Side-chain replacements in an antibody against a DUF6906 protein

An arginine stands out on one strand of our target, a DUF6906 domain-containing protein: a long, charged side chain between a greasy isoleucine and a greasy valine. The binder facing it is an antibody Fv, made of a heavy domain (VH) and a light domain (VL). Every structure and binding outcome here is computed, and none comes from an assay.

Target: MLYHKRREKERRQIMRRGKKPTRKQKIRLGQAGLAPENWLVVKQKANGELIILNKYHDTIRVIPPLAG

Starting design: VH: QVQLVQSGAEVKKPGASVKVSCKAFGYTLTNSLIHWVRQAPGQGLEWVGWILYFLGYTRYAQKFQGRVTMTRDTSISTAYMELSRLRSDDTAVYYCARELLHITKVEISWGQGTMVTVSS VL: DIQMTQSPSSVSASVGDRVTIACQASQYIDNKLNWYQQRPGKAPQLLIYAASNLASGVPSRFSGSGSGTDFTLTINSLQPEDFATYYCQQDLLSVRTFGGGTKLEIK

Predicted starting complex, target first:
Amino acid sequence: MLYHKRREKERRQIMRRGKKPTRKQKIRLGQAGLAPENWLVVKQKANGELIILNKYHDTIRVIPPLAG
Amino acid sequence: QVQLVQSGAEVKKPGASVKVSCKAFGYTLTNSLIHWVRQAPGQGLEWVGWILYFLGYTRYAQKFQGRVTMTRDTSISTAYMELSRLRSDDTAVYYCARELLHITKVEISWGQGTMVTVSS
Amino acid sequence: DIQMTQSPSSVSASVGDRVTIACQASQYIDNKLNWYQQRPGKAPQLLIYAASNLASGVPSRFSGSGSGTDFTLTINSLQPEDFATYYCQQDLLSVRTFGGGTKLEIK
Repeated sequence: MLYHKRREKERRQIMRRGKKPTRKQKIRLGQAGLAPENWLVVKQKANGELIILNKYHDTIRVIPPLAG
Repeated sequence: QVQLVQSGAEVKKPGASVKVSCKAFGYTLTNSLIHWVRQAPGQGLEWVGWILYFLGYTRYAQKFQGRVTMTRDTSISTAYMELSRLRSDDTAVYYCARELLHITKVEISWGQGTMVTVSS
Repeated sequence: DIQMTQSPSSVSASVGDRVTIACQASQYIDNKLNWYQQRPGKAPQLLIYAASNLASGVPSRFSGSGSGTDFTLTINSLQPEDFATYYCQQDLLSVRTFGGGTKLEIK
């Protein structure tokens, strides 16, 4: 119970820092083995890398640009 | 391997501030969280906070809110931790640690530590 | 902040022994638990991430288990280089927290 309540408050703060992935970004998340619905995109860098933030665990990761 | 080199030992009086630097060699820090962790003599590890190097976003342990500021200078691959209103129980070795932000790789590299002594 | 409680605070063991160290979180942290080893006078080193995954270069005699709030680090067939202090650390939320540490000493 407390876990869910704290996760909801933290999810609101996280959403201020990231946005729902676009269709292309969802494909990149899927190709990286991630469930796209669990992640927000904080920044897409000029070199194509994505800074992503987990909605549930506050984990930050960087996905490399698509090959080719 | 990423090498993190921290600034030298500091002796401070109560009420002063200290700013510790952590410079990366051999890597860019663009895809990194830079953590600061301290360890008082004979004691355990205490997490102080992190800075998201690329964007400058920070998170601090509640104990340090209002007294700690983490910054970075991307032109020289350096992160900083400043702790203000020092007191004797802030005496500790302060480590920086770089966490790689990669989807599959897990890498953490540590600086050598900086001793900060707070005494009157 | 999430509190992390380690037990025991110290343990004496012999080379070849099996050692188990416990870590308990004050609230649910899923599998977001790391284990660190710190040898005397050295910076800490990552042993295990996400509760059960060995970090690069870590011998298979180390293993981690658990999820939720209760976690265990196990060292099988203890070696001389394993005498160190071990810390758990949660990384569920943006704020991280270390346990108090477990010192592993030679018997």

Numbering is sequential along each chain, not by an antibody scheme. At the start, VH CDR-H3 lies against the target's Ile60, Arg61 and Val62. CDR-H1 and CDR-H2 reach the strands carrying target Lys45, Glu49 and Ile51, while VL CDR-L3 meets target His57 and Asp58. Each round builds on the current lead, the best design so far.

Round 1. Does VH N31Q make the modelled binder stickier to the target?

Prediction: No, less sticky. VH Asn31, in CDR-H1, hydrogen bonds to target Lys45 and Glu49 and rests against Val62. Glutamine offers the same amide one carbon farther out, which may overshoot those partners, though the variant cannot be placed reliably enough to tell. Asparagine stays.

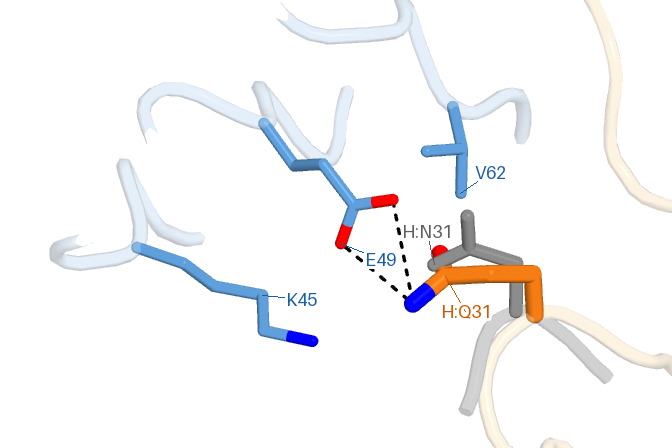
VH N31Q, with the old side chain in gray, the new one in orange, and target Lys45, Glu49 and Val62 in blue. These views use one predicted model apiece and draw its polar contacts as dashes; the text counts only contacts that most of the models share.

Round 2. What is VH H102Y predicted to do to the interaction?

Prediction: It tightens it. VH His102, in CDR-H3, only grazes target Arg61 and Val62. Tyrosine hydrogen bonds to target Glu49 and lies against Glu49, Val62 and Pro64, so its longer reach plausibly engages surface that histidine misses. This variant becomes the current lead.

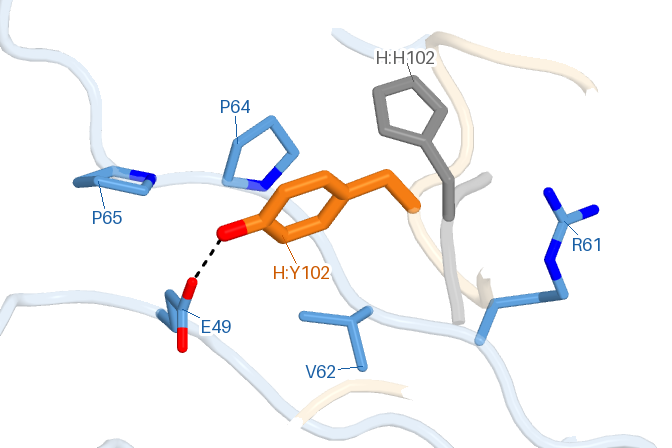
VH H102Y beside target Glu49, Arg61, Val62 and Pro64.

Round 3. Which is expected to bind more strongly, VH Y102Q or the current lead?

Prediction: Neither; they look equivalent. Glutamine gives up the tyrosine's contacts, and neighboring VH Ile103 loses its backbone hydrogen bond with target Val62. The backbone of VH Gln102 bonds to target Arg61 instead, which may compensate. An aromatic ring seems optional here, but the lead keeps tyrosine.

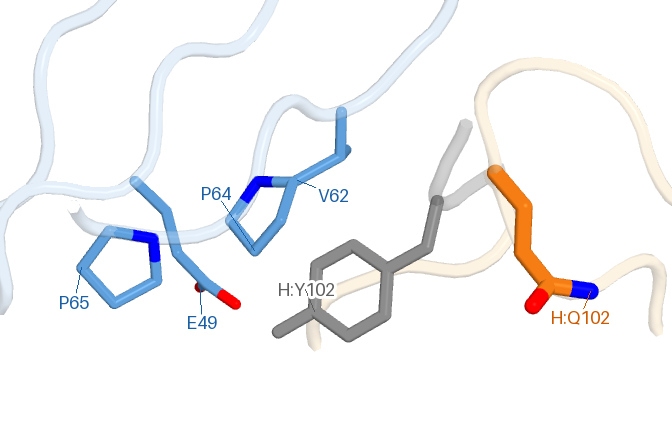
VH Y102Q beside target Glu49, Val62 and Pro64.

Round 4. If built, would VH L101Y be expected to beat the current lead?

Prediction: Probably not; it would fall far short. VH Leu101, in CDR-H3, nestles against target Ile60, Arg61 and Val62 and pairs its backbone with that of Val62. The tyrosine variant finds no convincing placement. A bulky ring may hold the loop too far from the strand for that pairing.

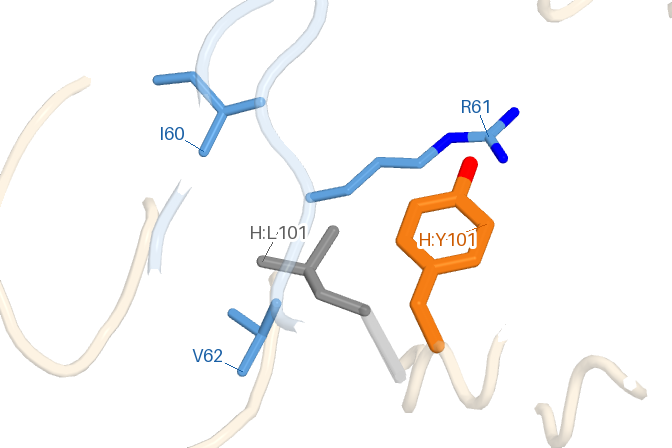
VH L101Y beside target Ile60, Arg61 and Val62.

Round 5. What would you expect from VH N31H?

Prediction: Expect weaker binding, most likely. Histidine keeps the hydrogen bond to target Glu49 and the contact with Val62, but drops the bond to Lys45. Elsewhere, VH Leu101 comes off target Arg61, and VL Leu93 off target His57. Asparagine's compact amide, able to donate and accept at once, probably suits the lysine and glutamate pair better.

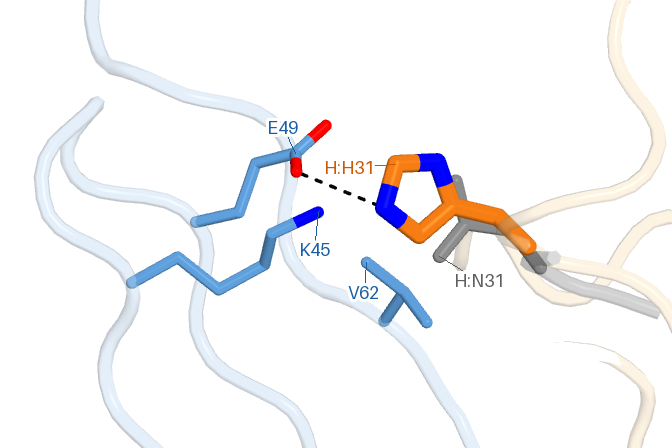
VH N31H beside target Lys45, Glu49 and Val62.

Round 6. Where does VH I103E stand against the current lead in predicted binding?

Prediction: Far behind. VH Ile103, in CDR-H3, touches target Ala32, Arg61 and Ile63 while its backbone bonds to Val62. Glutamate could in principle pair with the arginine, but no dependable complex emerges. The likely problem is burying a charge in a largely nonpolar spot.

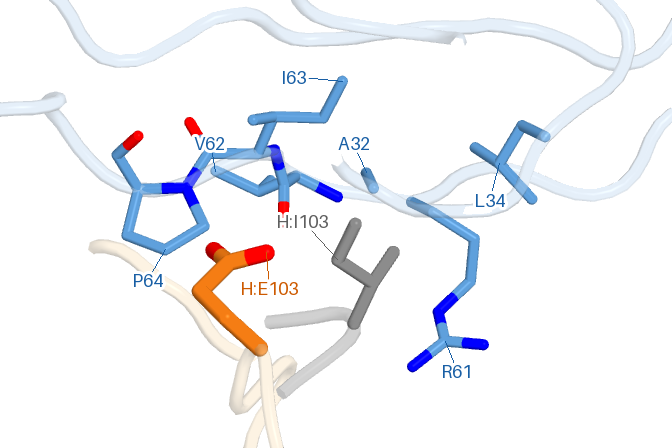
VH I103E, laid onto the earlier design's pose, near target Ala32, Leu34, Arg61 and Ile63.

Round 7. Do VH I103D and VH T104I together make the modelled binder stickier?

Prediction: No, far less sticky. VH Thr104 has no steady contact to lose, whereas VH Ile103 again trades its nonpolar side chain for an acid, and the binding mode becomes uncertain. The echo of round 6 casts suspicion on the aspartate, although the two replacements cannot be separated.

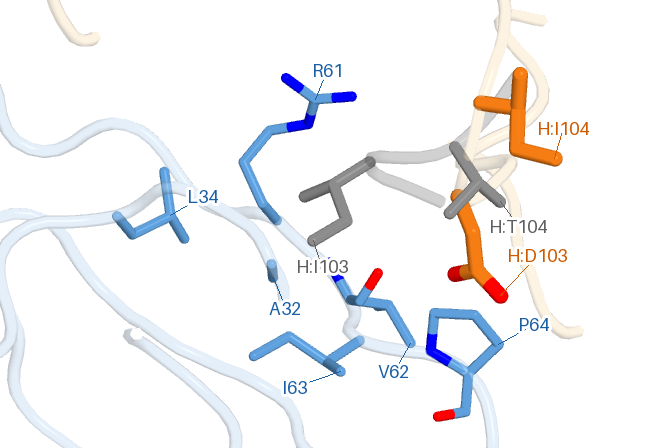
VH I103D and T104I, laid onto the earlier design's pose, near target Ala32, Arg61 and Ile63.

Round 8. What are VH R59Y and VH L101I predicted to do to the interaction?

Prediction: They loosen it. VH Arg59, in CDR-H2, sits near the like charge of target Arg7, while tyrosine touches target Ile14 and hydrogen bonds to Asp58. VH Ile101 keeps leucine's contacts with target Val62 but loses Ile60 and Arg61. Branching closer to the backbone may fit this strand poorly, but either replacement could be responsible.

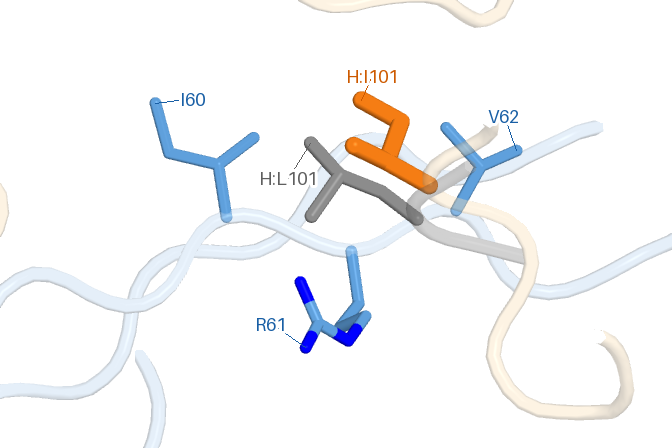
VH L101I beside target Ile60, Arg61 and Val62.

Round 9. Which is expected to bind more strongly, VH R59Y with VL S94R, or the current lead?

Prediction: The current lead. This time VH Tyr59 hydrogen bonds to target Glu10. In CDR-L3, VL Ser94 simply rests on target Asp58, whereas arginine forms salt bridges with target Glu10 and Asp58 and touches Ile14. VL Leu93 loses target His57. The new contacts look attractive and do not explain the decline. Both variants with VH R59Y fall behind, but neither tests it alone.

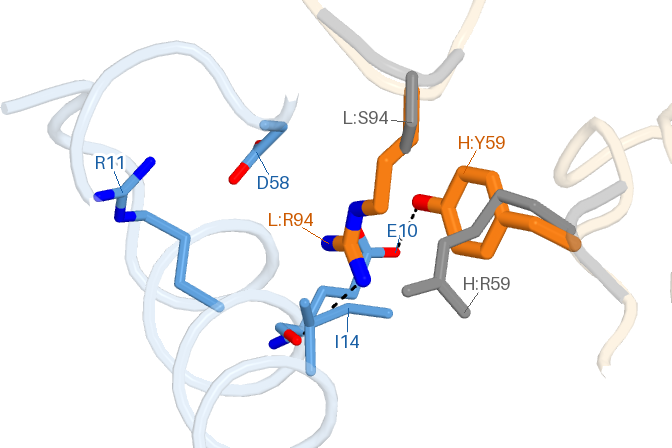
VL S94R and VH R59Y, with the old binder laid onto the new pose, near target Glu10, Ile14 and Asp58.

Round 10. If built, would VH N31F with VH F54R be expected to beat the current lead?

Prediction: Probably not; it would trail badly. Phenylalanine cannot make the side-chain hydrogen bonds of VH Asn31. VH Phe54, in CDR-H2, lies against target Lys45 and Ile51, where arginine would bring a positive charge close to a lysine. Either could hurt, and there is no trustworthy structure to decide between them.

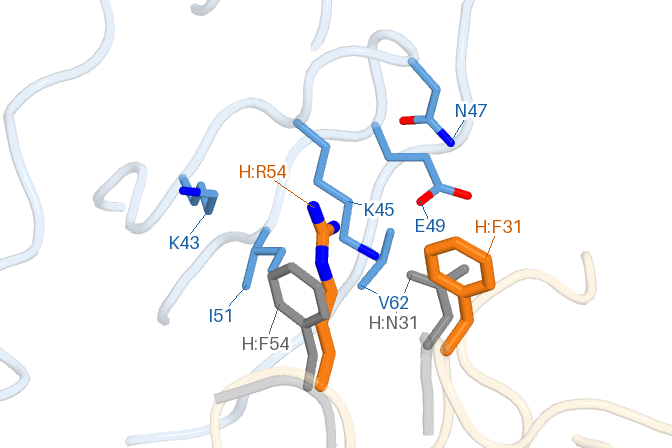
VH N31F and F54R, laid onto the earlier design's pose, near target Lys43, Lys45, Glu49 and Ile51.

Round 11. What would you expect from VH I103V with VH T104G?

Prediction: Expect stronger binding, probably. Valine keeps the contact with target Arg61 and the backbone bond to Val62, but lets go of Ala32 and Ile63. VH Gly104 just brushes target Arg61, where threonine had no steady contact. The contacts do not account for the gain; perhaps a smaller side chain and a flexible glycine let the loop settle with less strain. Both replacements enter the current lead.

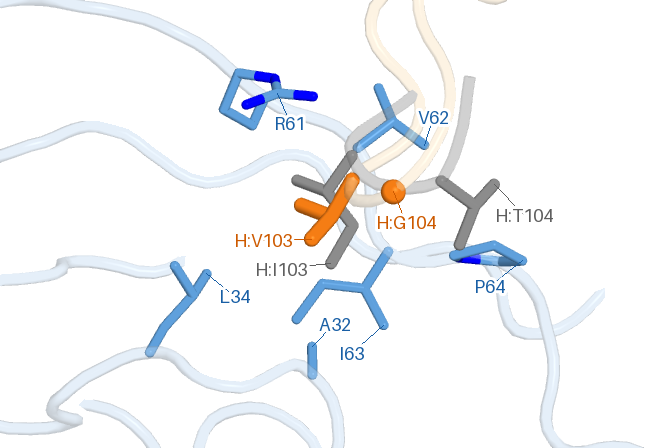
VH I103V and T104G beside target Ala32, Arg61, Val62 and Ile63.

Round 12. Where does VL L92T stand against the current lead in predicted binding?

Prediction: Level with it. VL Leu92, in CDR-L3, leans on target His57, which the shorter threonine hardly reaches. VL Lys32 takes over from VL Leu93 in packing against that histidine, and the backbone bond to it passes from VL Ser94 to VL Leu93. VH Arg59 loses a salt bridge with target Asp58. The exchanges seem to cancel, and leucine stays.

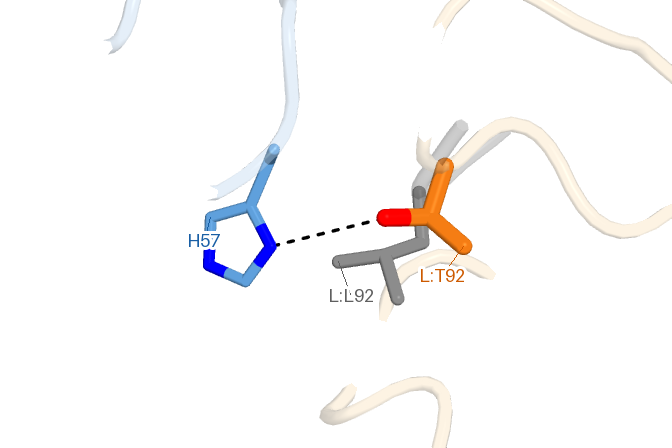
VL L92T, with the old binder laid onto the new pose, beside target His57.

Round 13. Do VH N31W and VH L55S make the modelled binder stickier?

Prediction: No, much less sticky. In the lead, VH Asn31 hydrogen bonds to target Glu49, and VH Leu55, in CDR-H2, covers target Ile51. The variant has no well-defined docking position. Tryptophan may crowd a small polar site while serine removes nonpolar cover, but their separate costs are unknown.

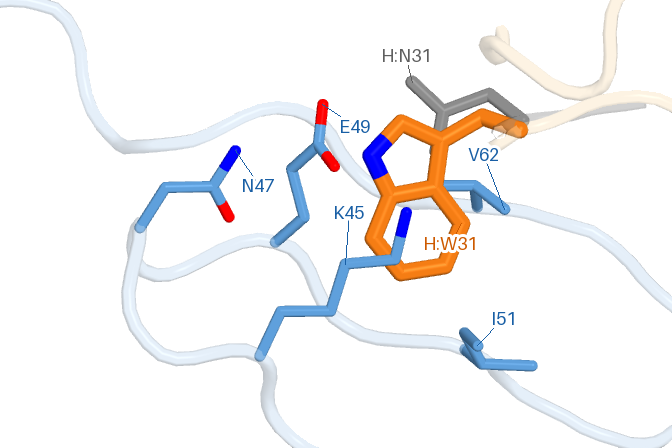
VH N31W, laid onto the earlier design's pose, near target Lys45, Glu49, Ile51 and Val62.

Round 14. What is VH L52F predicted to do to the interaction?

Prediction: It tightens it. VH Leu52, in CDR-H2, touches target Ile60, while phenylalanine spans both Ile60 and Ile51. VH Leu55 gives up its own contact with target Ile51. One broad ring probably covers this hydrophobic patch better than the leucines do. The replacement joins the current lead.

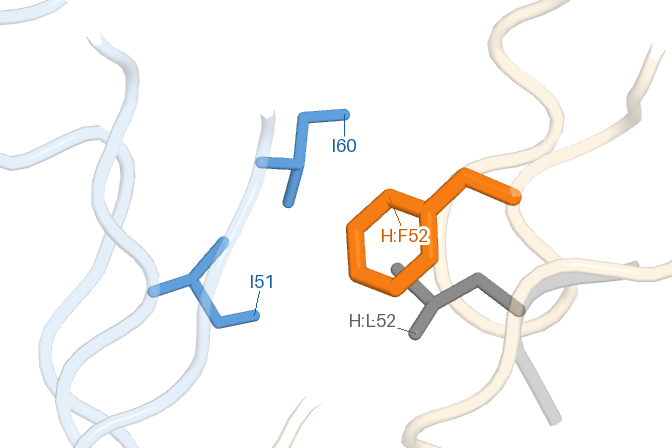
VH L52F beside target Ile51 and Ile60.

Round 15. Which is expected to bind more strongly, VH L101R with VL L92F, or the current lead?

Prediction: The current lead, by a wide margin. VH Leu101 fits against target Ile60, Arg61 and Val62, secured by backbone hydrogen bonds, and VL Leu92 meets target His57. The variant cannot be positioned with confidence. A long, positive side chain beside target Arg61 is a plausible culprit, though the VL replacement may contribute.

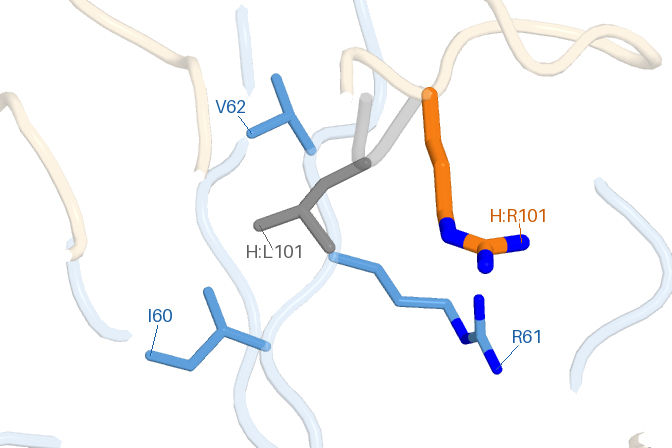
VH L101R beside target Ile60, Arg61 and Val62.

Round 16. If built, would VH T30D with VL L92M be expected to beat the current lead?

Prediction: Probably not; they would be even. VH Thr30, in CDR-H1, only skims target Lys45, and aspartate does the same despite its complementary charge. VL Met92 rests on target His57 as leucine does. These positions appear tolerant, and neither replacement is kept.

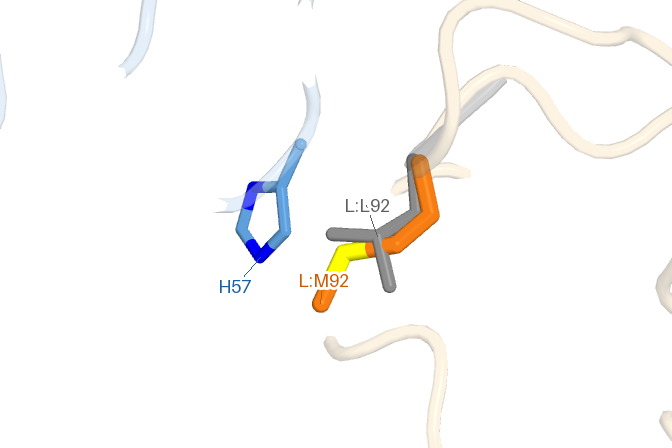
VL L92M beside target His57.

The best design overall is the lead from round 14, carrying VH L52F, H102Y, I103V and T104G. It is predicted to bind far better than the start, with a confidently modelled interface.

Final design: VH: QVQLVQSGAEVKKPGASVKVSCKAFGYTLTNSLIHWVRQAPGQGLEWVGWIFYFLGYTRYAQKFQGRVTMTRDTSISTAYMELSRLRSDDTAVYYCARELLYVGKVEISWGQGTMVTVSS VL: DIQMTQSPSSVSASVGDRVTIACQASQYIDNKLNWYQQRPGKAPQLLIYAASNLASGVPSRFSGSGSGTDFTLTINSLQPEDFATYYCQQDLLSVRTFGGGTKLEIK

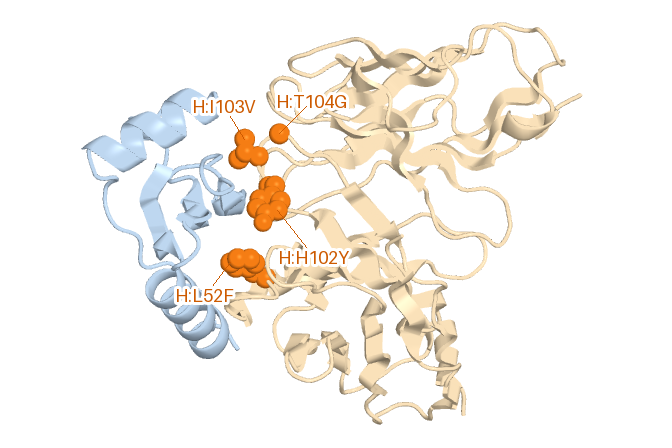
The whole final complex, with the target in pale blue, the binder in pale orange, and side chains that differ from the start as orange spheres.

The predictions favor a binder that runs CDR-H3 along target Ile60, Arg61 and Val62, with backbone hydrogen bonds to Val62 from VH positions 101 and 103. That suggests leucine at VH 101 and a compact nonpolar residue at VH 103, best as valine paired with VH Gly104. Between them, VH 102 does better with tyrosine than histidine, and glutamine serves about as well as tyrosine.

Around that core, the predictions favor a small asparagine at VH 31 facing target Glu49, and aromatic cover over target Ile51 and Ile60, supplied by VH Trp50, Phe52 and Phe54. VL CDR-L3 holds the edge at target His57 and Asp58, where VL 92 accepts leucine, threonine or methionine. The things to avoid are larger residues at VH 31, acids at VH 103, and tyrosine or probably arginine at VH 101. For all the charges on this surface, the predictions favor close fit and backbone pairing over added charge.